Scientist: The target is a WGR domain-containing protein from Methylococcaceae: MLTPVAYLEARDPARNIHRAYSIAYGQDLFGNWIVETTYGRIGAKGRTIVTIVGNEDEALKYVQKSLKRRQTAPKRIGVGYENRQS

The starting design is a 94-residue minibinder: SSSSILSAIAEIIEKLEYALYMYDRISDYLYGSGDDYDDGDSTHTSDSDDDDEADEANDPESRRKAREYASQYSSYIPELLAELIRLLRELEEA

This is the structural model for those sequences.
């Protein structure tokens, strides 16, 4: 089963921004390294991206790159993502 | 013994649950409409974050690998079902 890494939310109600972002990684039944990303409106099903990579290091680098991209959200969309893992 | 057959059945059921989950997730990636990022409000904030995720989702190499993966799971699931049926028949004979 995939290991959850983060669940993030970005909220700015005045501009109707209610974004959720989650990311997980791990090995499937065949030993392949998978990164699963889900993004969309908070509370909605969202859209899933399934990324197949060659090894654990590549999976972790993909996860880190994706999370670093969320760190630039204030500059790009005017609001930051906050970790909402519970 | 019935106990060992039941354990083998439980393992196959776990593999089936995982394989069906992965096939569903991969199929959603490849063929699902996806939930609209927009919630139906009049404004779309499909800025660079949305654009970046859309670019990743539409990457031809990523989608090619996902299609190969889907094929791998669609081939494996019938094999798991056949093994489950075999084990259930063994249980009936025990």

Where do they meet?

Colleague: The structures and binding effects here are computed, not observed. Binder helices 1 and 3 cover the target's L29–F30 loop and neighbouring strands. Acidic helix 2 faces target R19, R69, R70 and R76, and a long binder loop passes target Y39.

Scientist: The start is our working design. The first mutant has Y21→R in helix 1 and K65→E in helix 3. Binder Y21 hydrogen-bonds to target E36, and K65 grazes target I52. How does it compare?

Colleague: It is predicted to bind about as well. R21 finds no lasting partner despite its opposite charge to E36, and E65 still grazes I52. Neither is kept.

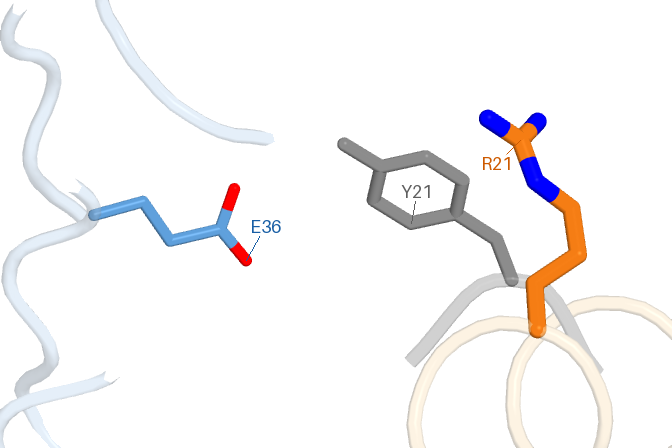
Y21→R near target E36, with the old side chain gray, the new one orange and target residues blue. Dashes in these pictures mark polar contacts in a single prediction; a bond that most other predictions lack is treated as absent in the text.

Scientist: Loop residue S42 has no stable contact, and Q72 in helix 3 rests on target F30. Do S42→P and Q72→R make a weaker binder?

Colleague: No, a far stronger one in the prediction, and both enter the working design. P42 brushes target R15 and I17, while R72 stays on F30. Binder Y21, M22 and Y69 gain packing against target L2, I34 and F30, respectively. Proline may stiffen the loop and arginine may suit the aromatic face, but their contributions can't be separated.

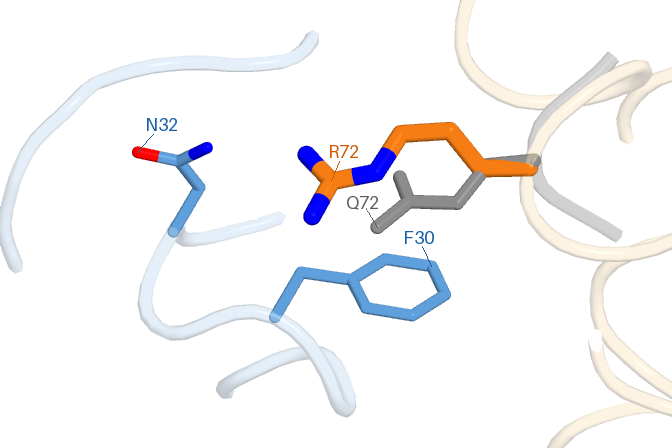
Q72→R beside target F30 and N32.

Scientist: Binder D28 in helix 1 forms a salt bridge with target K45 and a hydrogen bond with T48. Loop residue H44 skims target R19. Do D28→E and H44→Q hurt binding?

Colleague: No, predicted binding is essentially unchanged, and neither is adopted. E28 keeps the salt bridge without the hydrogen bond, and Q44 skims target N16 and I17. Preserving the charge may be enough.

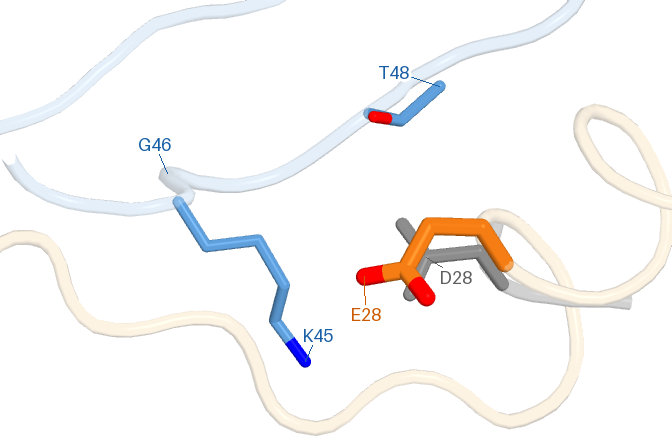
D28→E with target K45, G46 and T48.

Scientist: Y18 in helix 1 lies against target M1, D28 and L29 and hydrogen-bonds to the Q27 backbone. S62 in helix 3 just reaches target V50. Would Y18→F and S62→N tighten or loosen the grip?

Colleague: Tighten it, by prediction, so both join the working design. F18 gives up the hydrogen bond but adds target L2 to its packing. N62 hydrogen-bonds to the target backbone at V50 and I52. Phenylalanine plausibly suits the greasy patch while the longer amide reaches the strand, though either could drive the gain.

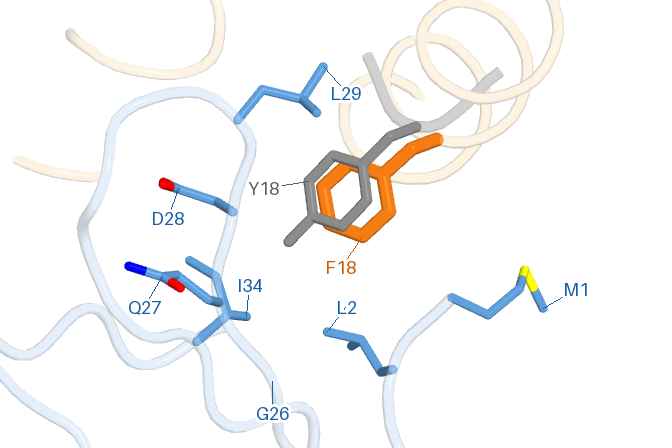
Y18→F among target M1, L2, Q27, D28 and L29.

Scientist: Take Y21→S and Y73→W. Binder Y21 bonds to target E36, while Y73 in helix 3 covers target L29 and F30 and bonds to the L29 backbone. Does this mutant retain less affinity?

Colleague: Yes, it is predicted to retain less and is dropped. S21 loses contact, and W73 lies against target D28, L29 and F30 without the backbone bond. Other mutants lose either bond with little effect, so the combined loss or tryptophan's bulk may matter.

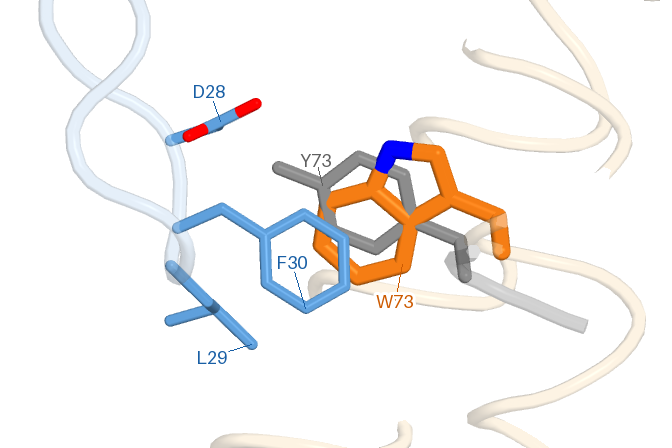
Y73→W beside target D28, L29 and F30.

Scientist: Loop residue D35 lightly contacts the target around Y39 and R47, and E56 in helix 2 hydrogen-bonds to target Y62. How does a mutant with D35→G and E56→K bind?

Colleague: Much like the working design, as modelled, so neither stays. G35 grazes target G46, and K56 lies along target I49, T51 and Y62. Packing by lysine's carbon chain may offset the lost bond.

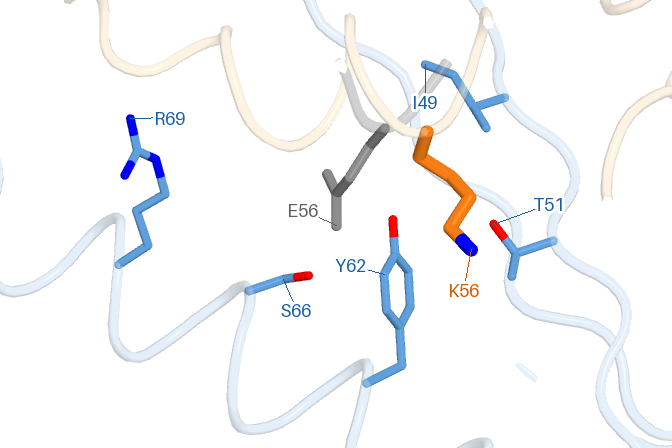
E56→K with target I49, T51 and Y62.

Scientist: Y29 in helix 1 spans target T48, I49 and V50. Does Y29→N, with D35→T at that loosely engaged loop position, weaken the binder?

Colleague: Yes, predicted binding is weaker, and the pair is discarded. N29 hydrogen-bonds to target R47 and the T48 backbone, while T35 has no lasting contact. The new bonds probably fail to replace the ring's packing, although Y29→N isn't tested alone.

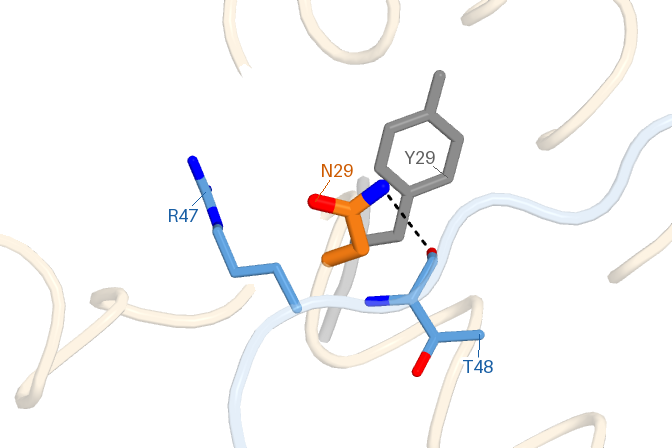
Y29→N near target R47 and T48, with the old binder overlaid on the new pose.

Scientist: In helix 2, D52 leans on target R69, while E53 touches target Y39 and I49 and pairs with R70. Do D52→N and E53→D hurt?

Colleague: No, computed binding hardly changes, and the working design stands. N52 adds a hydrogen bond to R69. The shorter D53 loses I49 but keeps Y39 and the R70 salt bridge, so the changes may balance.

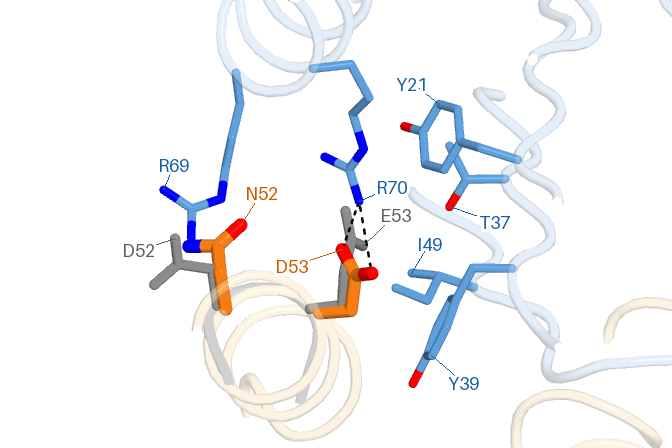
E53→D and D52→N near target Y39, I49, R69 and R70.

Scientist: Now D35→T comes with Y73→N, replacing the loosely held aspartate and the ring on target L29 and F30. Would the grip tighten or loosen?

Colleague: Neither, the prediction suggests, so they aren't retained. T35 meets target R47, and N73 keeps F30 but loses L29. Tyrosine seems dispensable at binder position 73, at least in this pairing.

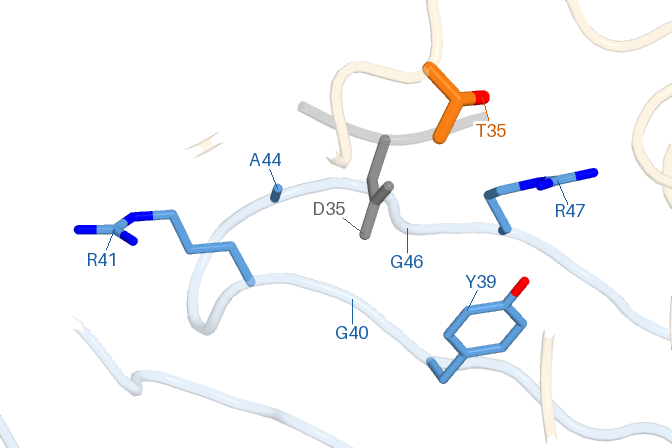
D35→T near target Y39, R41, G46 and R47.

Scientist: Loop residue D47 grazes target R76, and binder N62 bonds to the target's V50 and I52 backbone. Do D47→R and N62→R leave less affinity?

Colleague: No, expected affinity is about the same, and neither is kept. Binder R47 has no steady partner. R62 packs against and hydrogen-bonds to target T51 and Y62, perhaps compensating for the lost backbone bonds.

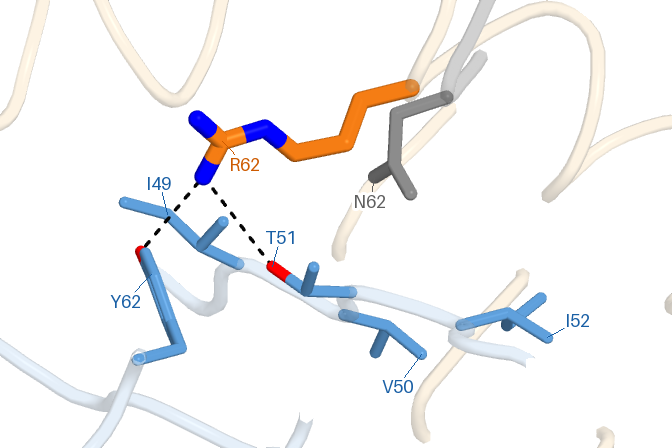
N62→R with target V50, T51, I52 and Y62.

Scientist: N62→F replaces that same backbone-binding amide, and Y73→H replaces the tyrosine on target L29 and F30. How does this mutant compare?

Colleague: It is predicted to bind far more weakly and is rejected. F62 rests on target T51 and H73 on F30, both without the backbone bonds. Unlike arginine, phenylalanine offers no replacement hydrogen bonds, which may contribute. Histidine could share the blame, and the binder's loop also loses contacts with target R15, N16 and R19.

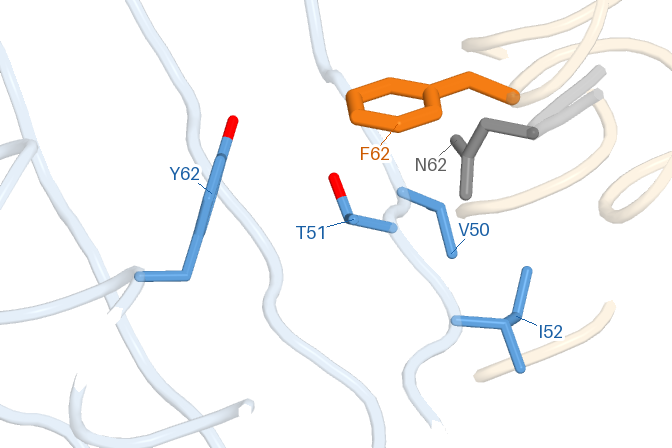
N62→F with target V50, T51, I52 and Y62.

Scientist: Binder Y21 and E56 hydrogen-bond to target E36 and Y62, respectively. Do Y21→Q and E56→I make a weaker binder?

Colleague: No, modelled binding is about level, so nothing carries forward. Q21 touches target M1, and I56 sits against target I49, T51 and Y62. Nonpolar packing again seems an adequate substitute at position 56.

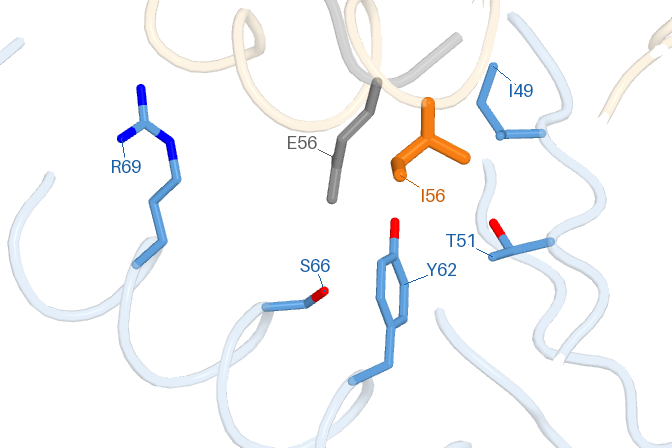
E56→I beside target I49, T51 and Y62.

Scientist: In helix 1, A19 scarcely reaches target L29, and I26 presses on target V50. Do A19→V and I26→A hurt binding?

Colleague: Yes, they hurt predicted binding and are left out. V19 meets target F30, A26 loses contact, and the binder shifts, with its Y21 leaving target E36. Adding bulk at one spot and removing it at another may reseat the helix unfavorably.

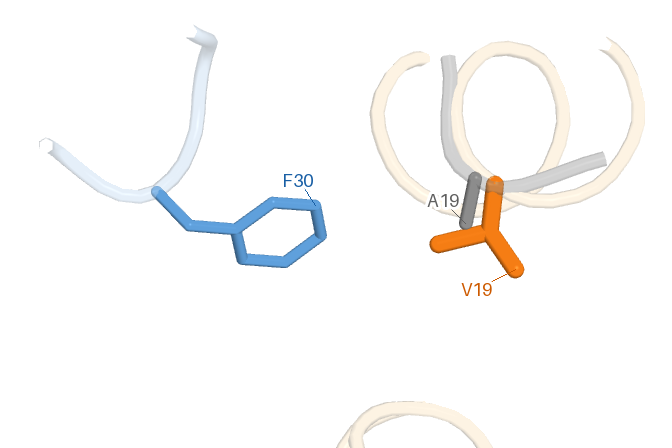
A19→V near target F30, with the old binder overlaid on the new pose.

Scientist: Y69 in helix 3 sits against target F30, N32 and I52, hydrogen-bonding to N32. Would Y69→W, with Y21→N replacing the partner of target E36, tighten or loosen the grip?

Colleague: Loosen it, according to the prediction, so both tyrosines stay. W69 bonds to target D28 and contacts I34, V50 and I52, leaving F30 and N32. N21 touches target M1. The larger ring may disturb nearby packing, since binder I26 loses V50, but neither mutation is isolated.

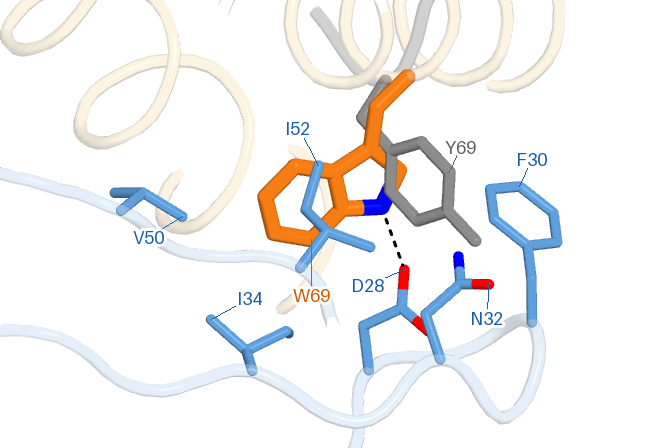
Y69→W among target D28, F30, N32, I34, V50 and I52.

Scientist: R25 in helix 1 lies against target E36 and hydrogen-bonds to T48, close to the like-charged K45. A66 in helix 3 grazes target I52. Do R25→A and A66→S leave less affinity?

Colleague: Yes, predicted affinity falls, and neither is adopted. A25 only skims target E36, T48 and V50, and S66 skims V50 and I52. Arginine's contacts may outweigh its repulsion from K45, or serine may suit those nonpolar neighbours poorly.

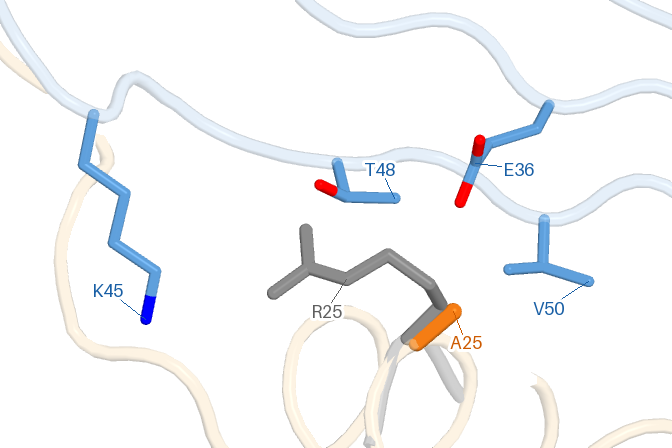
R25→A with target E36, K45, T48 and V50.

Scientist: D50 in helix 2 forms a salt bridge with target R19, and Y76 in helix 3 covers target L29 and F30. How does a mutant with D50→E and Y76→F bind?

Colleague: About as well in the prediction, leaving the working design unchanged. E50 loses the bridge, while F76 keeps both contacts. The ring probably matters more than its hydroxyl there.

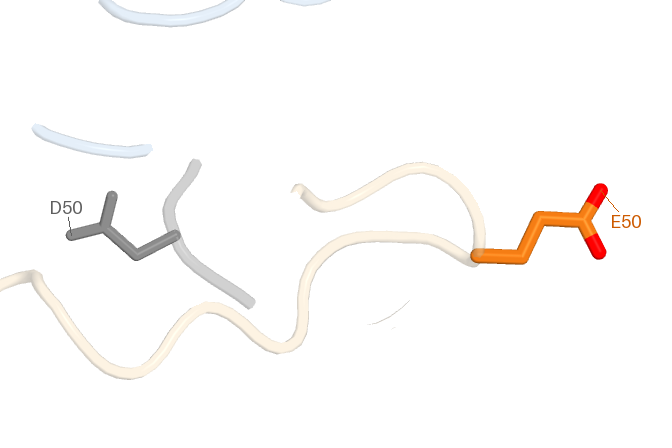
D50→E with the old binder overlaid on the new pose and no target residue near enough to draw.

Scientist: And D50→E with E56→Q, changing the partners of target R19 and Y62? Is that a weaker binder?

Colleague: No, computed binding is essentially the same, and neither is taken up. Here E50 keeps the R19 bridge and touches target Y39, while Q56 lies along target I49, T51 and Y62. Neither that bridge nor the charge at position 56 appears decisive.

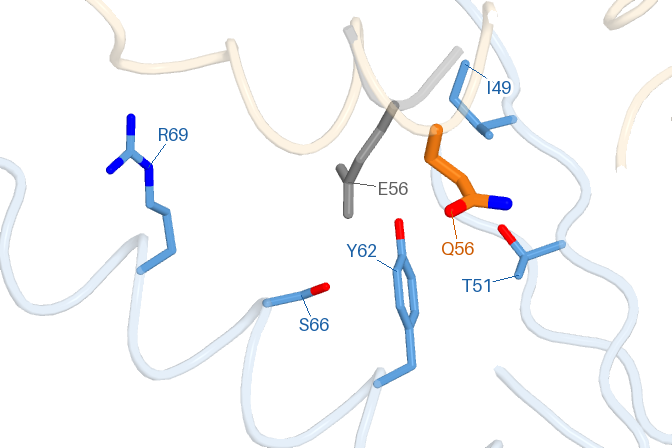
E56→Q beside target I49, T51 and Y62.

Scientist: Which design is best overall?

Colleague: The one carrying Y18→F, S42→P, S62→N and Q72→R, predicted to bind far better than the start: SSSSILSAIAEIIEKLEFALYMYDRISDYLYGSGDDYDDGDPTHTSDSDDDDEADEANDPENRRKAREYASRYSSYIPELLAELIRLLRELEEA

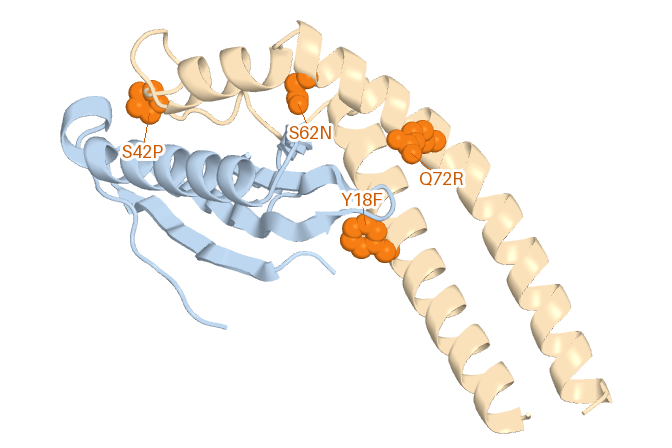
The final complex, with the target pale blue, the binder pale orange and side chains that differ from the start as orange spheres.

Scientist: So what does this target want from a binder?

Colleague: The predictions favor aromatic and nonpolar cover on two patches. Binder F18, Y69, Y73 and Y76, joined by R72, surround target L29 and F30, while binder M22, I26 and Y29 cover the strands at target I34, I49 and V50. They also favor a hydrogen-bonding side chain at binder position 62 long enough to reach the target, such as asparagine. The gains come in pairs, P42 with R72 and F18 with N62, so no single mutation earns the credit.

Acidic helix 2 complements the target's arginines, though individual charges are negotiable, and binder position 56 accepts charged, polar or nonpolar side chains. With the caution that the losses also come from paired mutations, the predictions argue against shrinking binder R25, I26 or Y29, putting tryptophan at 69 or 73, and above all combining phenylalanine at 62 with histidine at 73.